Substitutions in a minibinder against a Hahella TetR/AcrR family transcriptional regulator

Target sequence: MNQDEIRQLIIQSADARGFTDRLLIKELRSQLTPCDPSELFNGLYSLFLSDDSNYQNRQELAGRLLYKLYPRLHLDLRRVIKDCLATYYISVEQLPLYLVLLCGIERVVMVVNELAATELTERERISLNVFKFWLGMED

Starting binder sequence: DDDDDDADKAFEGILKEMAKKIFNLLDKALQAEKKGDKKKANELIEEAFEILMKLLKLAIKMIENGEANPFFVRKIVEKIYFLIELIIKLANR

This is the structural model for those sequences.
Amino acid sequence: MNQDEIRQLIIQSADARGFTDRLLIKELRSQLTPCDPSELFNGLYSLFLSDDSNYQNRQELAGRLLYKLYPRLHLDLRRVIKDCLATYYISVEQLPLYLVLLCGIERVVMVVNELAATELTERERISLNVFKFWLGMED
Amino acid sequence: DDDDDDADKAFEGILKEMAKKIFNLLDKALQAEKKGDKKKANELIEEAFEILMKLLKLAIKMIENGEANPFFVRKIVEKIYFLIELIIKLANR
């Protein structure tokens, strides 16, 4: 299953069943476990780049699967954090927590602080500050 | 194990759940404002503030009962302060 098929599976699942259905999550874990880590990450992460209809359920489901399946790969961490700031659903703690599990708290904190020093839109800055909240960073 | 640690973990769970509800409402308020619906955005911010006030009452009770160590109390205060600042910032736009 490639990243586009993974993205469509999450959209269809979240739109039909939300994100709290334990049977759905079990079914999706079974289907997604054999996926290539890069395809899995890119498919799930792509949901955080969109705030169109039902984005809250889609991102919640994608975040839960991202954290539970824990695809291990090398990431451009700065690009990953920066690119989602405009549309990141701020209730999804699993995205910042996954990045800490994968890259370590020191690297994530360093990148978050670097981005905070750049020019961001108000919406991007709100997202980055909520990222800090989930990470337990001091202001 | 240690009763203080169990109370700290229980409150962290409550704080997380209430913060998620606050962030849900604030995210919806940001979307409503993007669409120009300031009345709906303000209603959502007021709901978020009501949840924040409940969280604050729970945190005060936990602190008064001596259920949290000083390090954990600082962590809680910092998180609640963050939520207060965010809600006020959005309310004043």
């Amino acid at each position: 299953m490639n990243q586009d098929e993974i993205r469509q599976l999450i959209i269809q699942s979240a739109d039909a069943r939300g994100f709290t259905d334990r049977l759905l999550i079990k079914e999706l874990r079974s289907q997604l476990t054999p996926c290539d880590p890069s395809e899995l990450f890119n498919g799930l992460y792509s949901l955080f780049l969109s705030d169109d209809s039902n984005y809250q359920n889609r991102q919640e489901l994608a975040g839960r699967l991202l954290y539970k399946l824990y695809p291990r790969l090398h990431l451009d961490l700065r690009r990953v954090i920066k690119d989602c700031l405009a549309t990141y659903y701020i209730s999804v703690e699993q995205l910042p927590l996954y990045l800490v599990l994968l890259c370590g708290i020191e690297r994530v904190v360093m990148v978050v602080n670097e981005l905070a020093a750049t020019e961001l839109t108000e919406r991007e800055r709100i997202s980055l500050n909520v990222f800090k909240f989930w990470l337990g960073m001091e202001d | 194990d240690d009763d203080d640690d169990d109370a700290d973990k229980a409150f962290e769970g409550i704080l997380k759940e209430m913060a998620k509800k606050i962030f849900n409402l604030l995210d919806k308020a940001l979307q409503a404002e993007k669409k120009g619906d300031k009345k709906k955005a303000n209603e959502l911010i007021e709901e978020a503030f009501e949840i924040l006030m409940k969280l604050l009452k729970l945190a005060i009770k936990m602190i008064e009962n001596g259920e949290a160590n000083p390090f954990f109390v600082r962590k809680i205060v910092e998180k609640i302060y963050f939520l207060i600042e965010l809600i006020i910032k959005l309310a004043n736009r």

All structures and effects on binding reported here came from computational modelling and scoring, not from experiment.

The first variant combined binder mutations Leu30→Phe, Phe82→Val, Leu83→Arg and Leu86→Asn, and scored far below the starting design, which remained the incumbent. No reliable pose was obtained. The original side chains had lain against the target helix bearing Ile126, Val130 and Phe133, so lost nonpolar packing was a plausible cause, although no single mutation could be blamed.

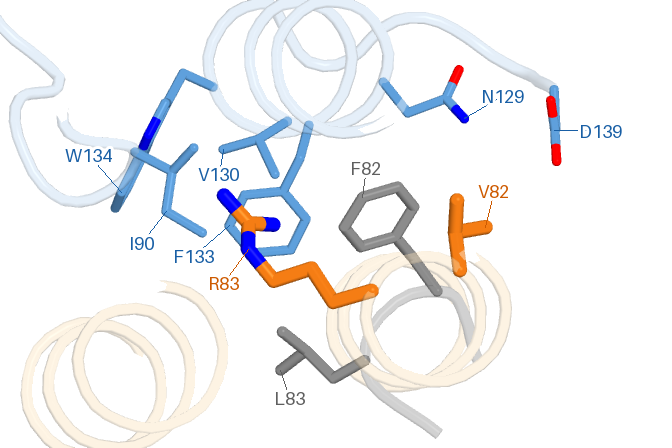
Phe82→Val and Leu83→Arg overlaid on the earlier pose near target Val130 and Phe133, with old side chains gray, new ones orange and target residues blue. These views use one predicted model apiece and draw its polar contacts as dashes; the description keeps to bonds found in a majority of the models.

Leu83→Asp alone also scored far below the incumbent. The leucine, in the binder's third helix, had rested on target Phe133, and the variant could not be placed with confidence. A carboxylate is costly to shield from water and probably made a poor neighbour for that ring.

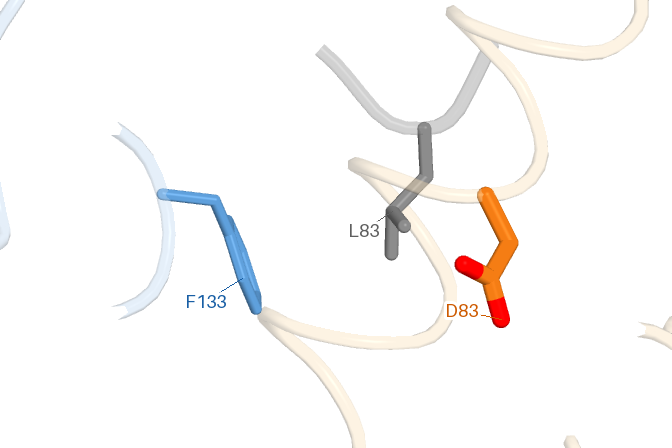
Leu83→Asp beside target Phe133.

With Leu86→Trp, the design fell far below the incumbent. Leucine had only grazed target Ile126 and Val130, whereas tryptophan hydrogen-bonded to Glu122 and packed against Arg125, Ile126 and Asn129. However, the pose shifted, and binder Lys16 lost its salt bridge to target Glu93. The bulky indole apparently made its contacts at the expense of the overall fit.

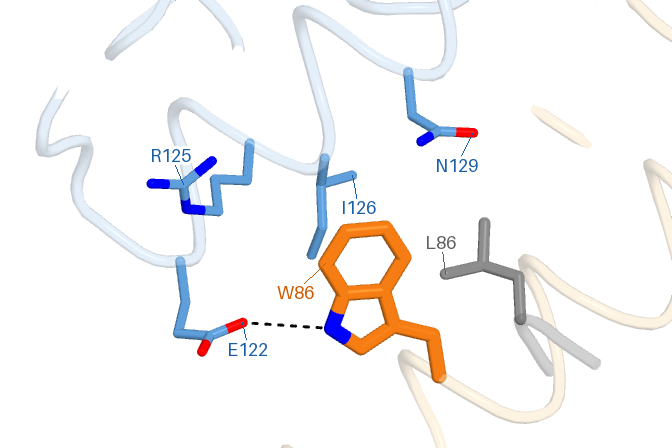
Leu86→Trp near target Glu122, Arg125, Ile126 and Asn129, with the old binder overlaid on the new pose.

Phe23→Tyr, Gln31→Glu, Lys79→Arg and Lys89→Ala together scored far below the incumbent and gave no dependable pose. Phe23, in the binder's first helix, had nestled among target Ile90, Ser91, Val130, Phe133 and Trp134, where an added hydroxyl might not fit. Gln31 had hydrogen-bonded to target Asp51, which could repel a glutamate. These possibilities were not separated.

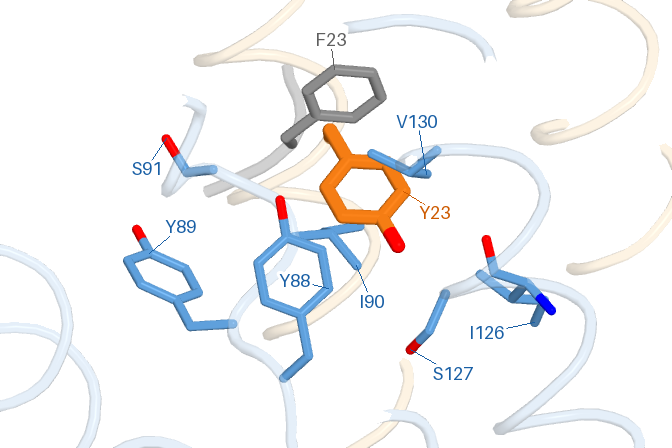
Phe23→Tyr overlaid on the earlier pose near target Ile90, Ser91 and Val130.

The variant carrying Lys16→Ile, Leu30→Glu, Leu83→Phe and Lys89→Ala likewise scored far below the incumbent. Its placement was uncertain, but isoleucine could not have kept the salt bridge from Lys16 to target Glu93. Glutamate also introduced a charge where Leu30 had packed on target Arg123 and Ile126. Either might have contributed.

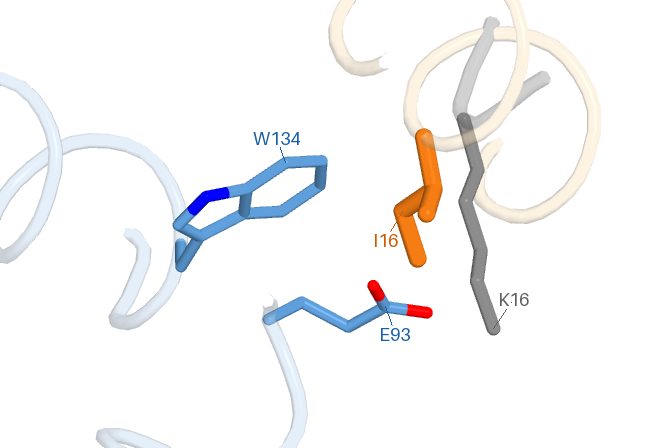
Lys16→Ile overlaid on the earlier pose near target Glu93 and Trp134.

Leu15→Gly, Glu78→Lys, Phe82→Ile and Lys89→Tyr gave a score far below the incumbent's. Lys78 turned a like-charge approach to target Glu138 into a salt bridge, and Tyr89 of the binder hydrogen-bonded to target Glu122. However, Ile82 touched only Phe133, whereas phenylalanine had also covered Asn129 and Val130. Reduced packing, or a first helix weakened by glycine, may have outweighed the new polar contacts.

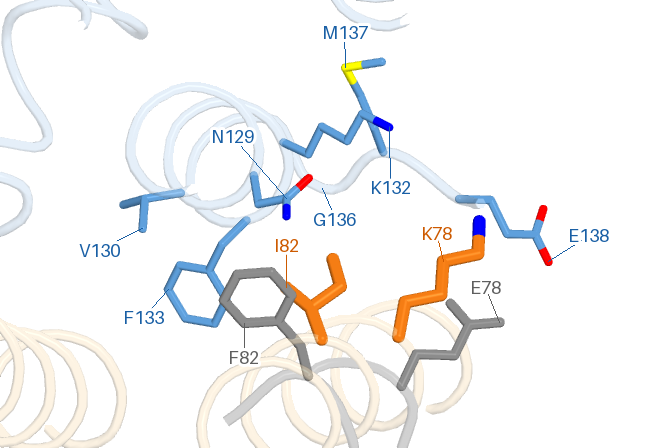
Phe82→Ile and Glu78→Lys near target Asn129, Val130, Phe133 and Glu138.

Lys79→Val scored about level with the incumbent and was not retained. Valine still packed on target Phe133 but could not hydrogen-bond to its backbone as lysine had. Binder Lys75 gained a backbone hydrogen bond to target Met137, which may have compensated.

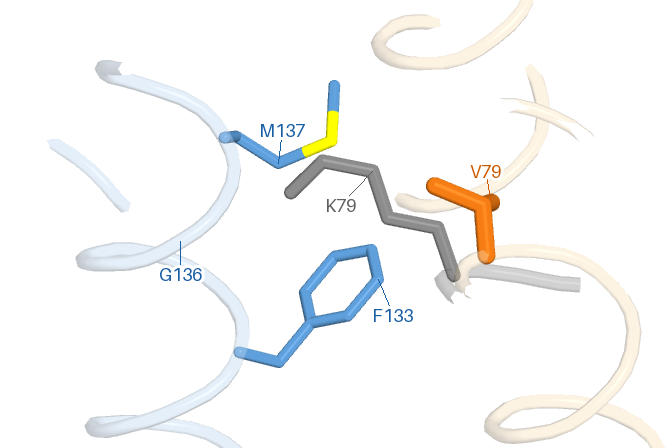
Lys79→Val near target Phe133 and Met137.

Phe23→Met scored below the incumbent. Methionine kept the contacts with target Ile90, Ser91, Val130 and Phe133 but lost the one with Trp134. A flexible chain seemingly filled this largely hydrophobic site less well than a flat aromatic ring.

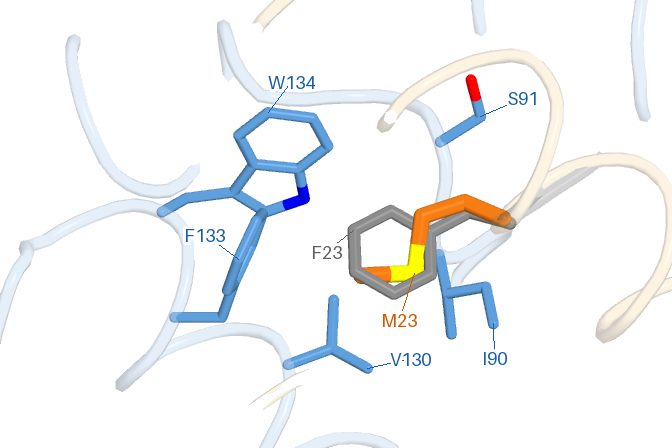
Phe23→Met among target Ile90, Ser91, Val130, Phe133 and Trp134.

The combination of Leu26→Ile, Glu78→Arg, Phe82→Asp and Leu83→Ile also came in below the incumbent. Ile26 gained packing on target Ile90, Arg78 lay against Glu138, and Ile83 stayed on Phe133. Asp82, by contrast, made only glancing contact with target Phe133 and Met137. Loss of the broad phenylalanine contact was a likely cause, though it was not tested alone.

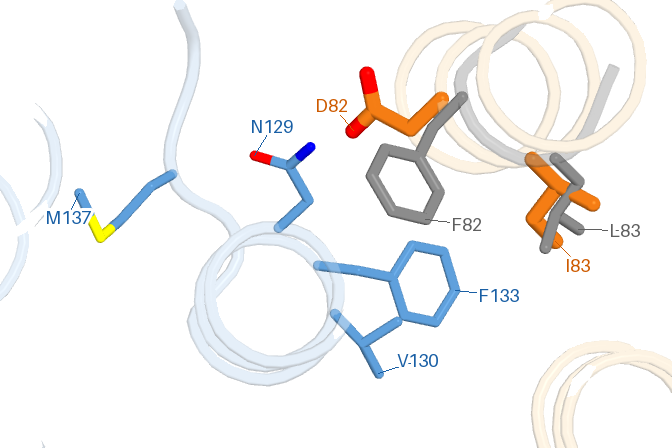
Phe82→Asp and Leu83→Ile near target Asn129, Val130, Phe133 and Met137.

Ala19→Arg, Lys20→Arg, Phe23→His and Phe82→Trp jointly scored far below the incumbent, with no credible pose. Ala19, Phe23 and Phe82 had all packed on target Phe133, while Lys20 had bonded to Glu60, Ser91 and Glu93. Larger or more polar replacements may have disrupted this closely fitted region.

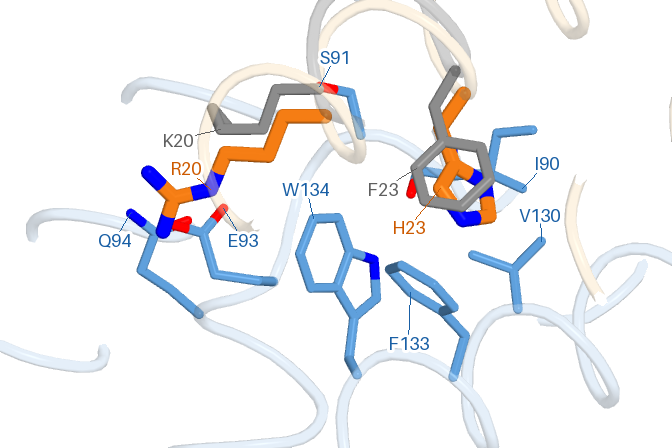
Lys20→Arg and Phe23→His overlaid on the earlier pose near target Ser91, Glu93, Phe133 and Trp134.

Asp27→Trp put the design far below the incumbent. The aspartate, in the binder's first helix, had formed a salt bridge with target Arg123 and hydrogen bonds with Tyr55 and Gln56. A large neutral ring could not reproduce that network, which probably explained why no trustworthy pose emerged.

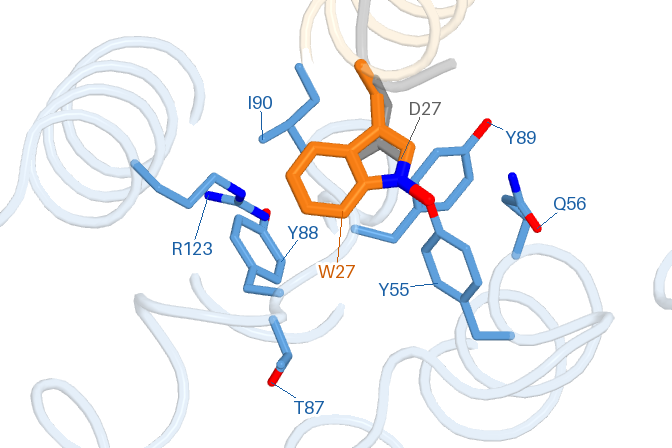
Asp27→Trp near target Tyr55, Gln56, Tyr89 and Arg123.

Phe23→Ile scored far below the incumbent and left the binding mode unresolved. Isoleucine is hydrophobic but short and branched near the backbone, so it may not have spanned the site from target Ile90 to Trp134. Together with the methionine result, this suggested that shape mattered as well as hydrophobicity.

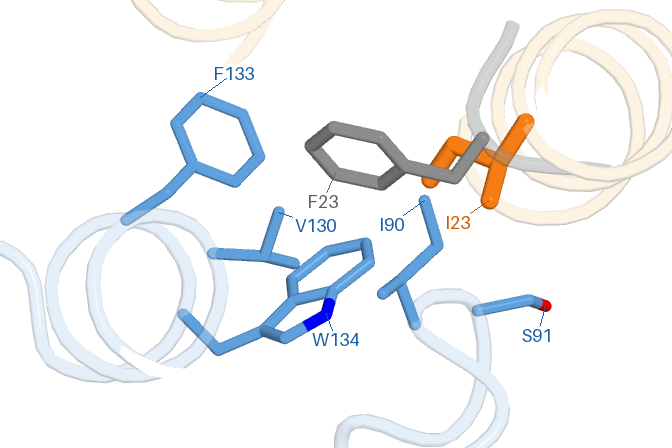
Phe23→Ile among target Ile90, Val130, Phe133 and Trp134.

Lys89→His scored above the incumbent and replaced it. Near the end of the binder's third helix, lysine had scarcely reached target Glu122, whereas histidine hydrogen-bonded to it. Binder Arg93 also gained packing on that glutamate. The shorter, more rigid imidazole may have held a hydrogen-bond donor in place more steadily.

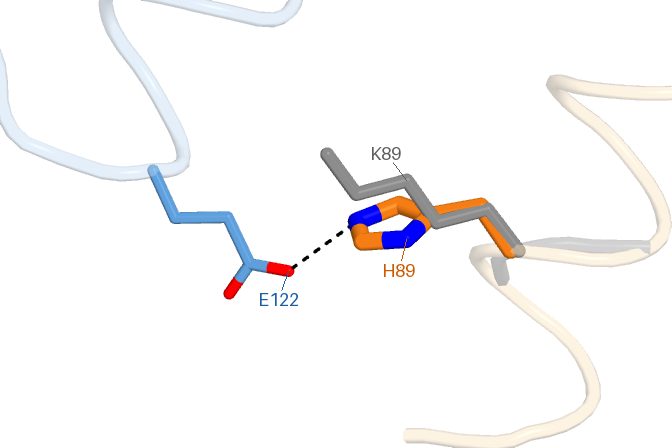
Lys89→His beside target Glu122.

On this new background, Lys20→Glu scored far below the incumbent. The salt bridges to target Glu60 and Glu93 and the hydrogen bonds to Ser91 disappeared, and the new carboxylate sat close to Glu93. Packing on target Trp134 persisted, pointing to charge reversal in an acidic patch as the likely problem.

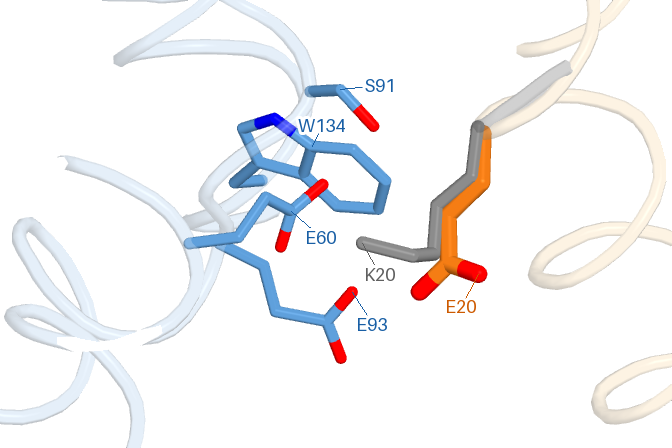
Lys20→Glu near target Glu60, Ser91, Glu93 and Trp134.

Glu78→Asp scored roughly the same as the incumbent and was not kept. Shortening the side chain still left a negative charge near target Glu138, so the interaction changed little.

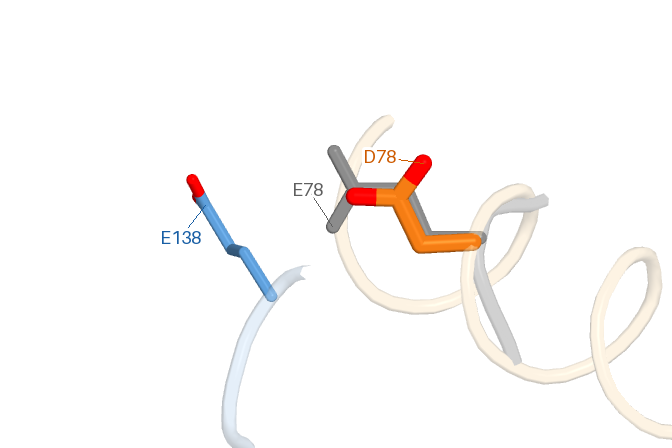
Glu78→Asp beside target Glu138.

Asn24→Ser, Leu52→Ala, Glu78→Ser and Lys79→Arg together also scored on a par with the incumbent, which stayed in place. Ser24 kept the hydrogen bond to target Tyr89 but lost that to Gln56. Ser78 removed the like-charge pairing with target Glu138, and Arg79 hydrogen-bonded to the Phe133 backbone. Binder position 52, in the second helix, made no stable target contact with either residue. Small gains and losses may have cancelled.

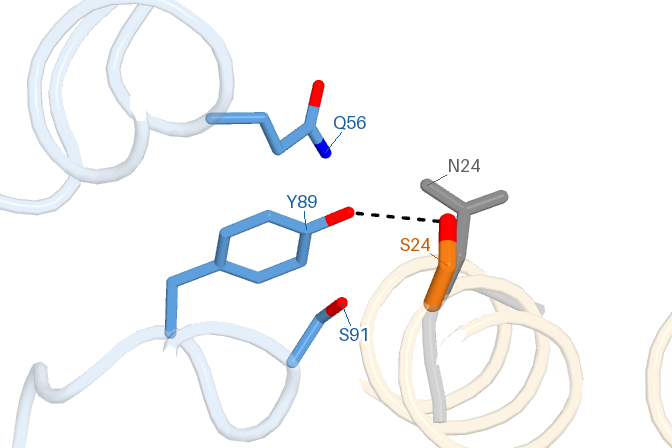
Asn24→Ser near target Gln56, Tyr89 and Ser91.

Lys16→Arg, Asn24→Ser, Glu78→Ser and Arg93→Ser scored above the incumbent, and all four were carried forward with His89. Arg16 preserved the packing and salt bridge with target Glu93, Ser24 bonded to Tyr89, and neutral Ser78 only brushed Glu138. Ser93, at the binder's C-terminus, gave up the salt bridge to target Glu122. These contacts did not clearly explain the gain, and the mutations at positions 24 and 78 had just appeared in a variant that made no headway.

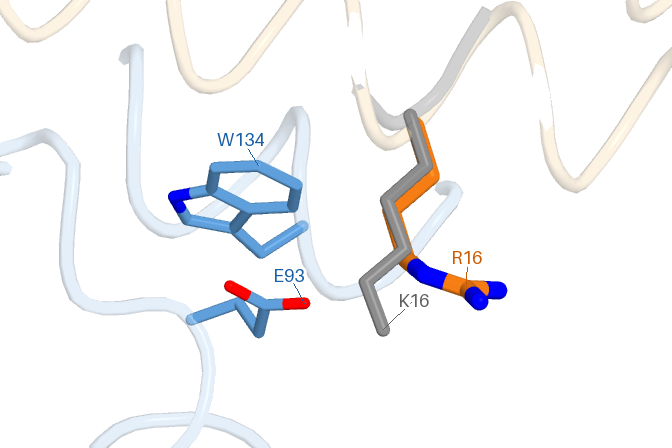
Lys16→Arg near target Glu93 and Trp134.

Asp27→Leu, Lys79→Leu, Phe82→Ile and Leu86→Glu scored far below the new incumbent and yielded no convincing pose. Leucine could not supply the bonds that Asp27 had made to target Tyr55, Arg123 and the Ile90 backbone. The variant also removed the ring at binder position 82 and put a charge at position 86, near target Ile126 and Val130, so the cause remained ambiguous.

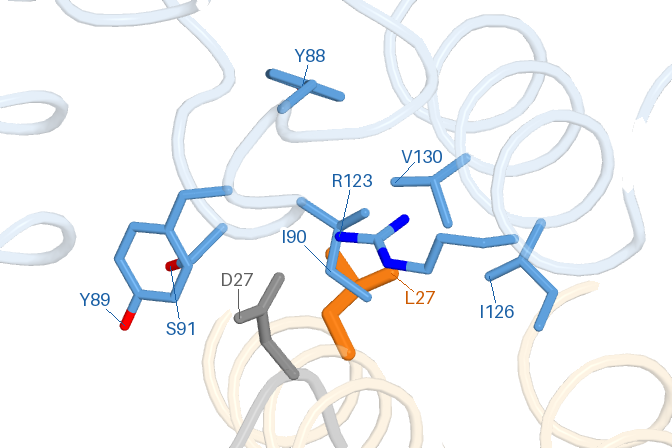
Asp27→Leu overlaid on the earlier pose near target Tyr89, Ile90 and Arg123.

The best design therefore carried Lys16→Arg, Asn24→Ser, Glu78→Ser, Lys89→His and Arg93→Ser. It scored far above the starting design, and its interface was predicted with confidence.

Final binder sequence: DDDDDDADKAFEGILREMAKKIFSLLDKALQAEKKGDKKKANELIEEAFEILMKLLKLAIKMIENGEANPFFVRKIVSKIYFLIELIIHLANS

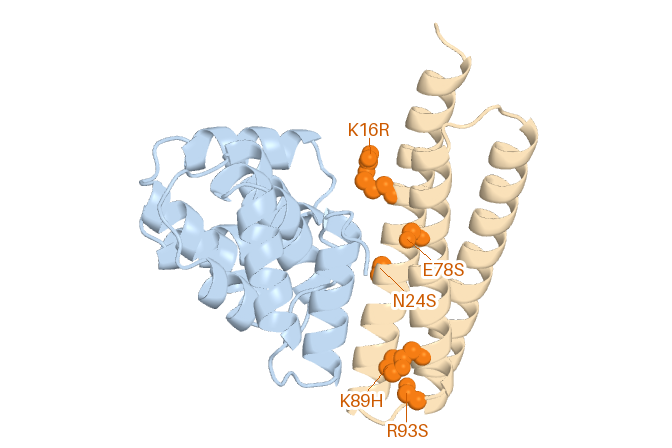
The final complex, with the target pale blue, the binder pale orange and side chains that differ from the start shown as orange spheres.

Overall, the predictions favored a nonpolar centre around target Val130, Phe133 and Trp134. It was best served by phenylalanine at binder position 23 and a hydrophobic residue at 83, supported by Ala19, Leu30 and Phe82, although those three were altered only in combinations. Around this centre, the models favored lysine at binder position 20 for target Glu60 and Glu93, a positive residue at 16 for Glu93, aspartate at 27 for Tyr55 and Arg123, and histidine at 89 for Glu122. Binder Gln31 and Lys34 paired with target Asp51, while positions 24, 78 and 79 appeared more tolerant.

The predictions argued against acidic residues at binder positions 20 and 83, aliphatic replacements for Phe23, and tryptophan at 27 or 86. Added contacts did not improve predicted binding when they came with a shifted pose or thinner central packing.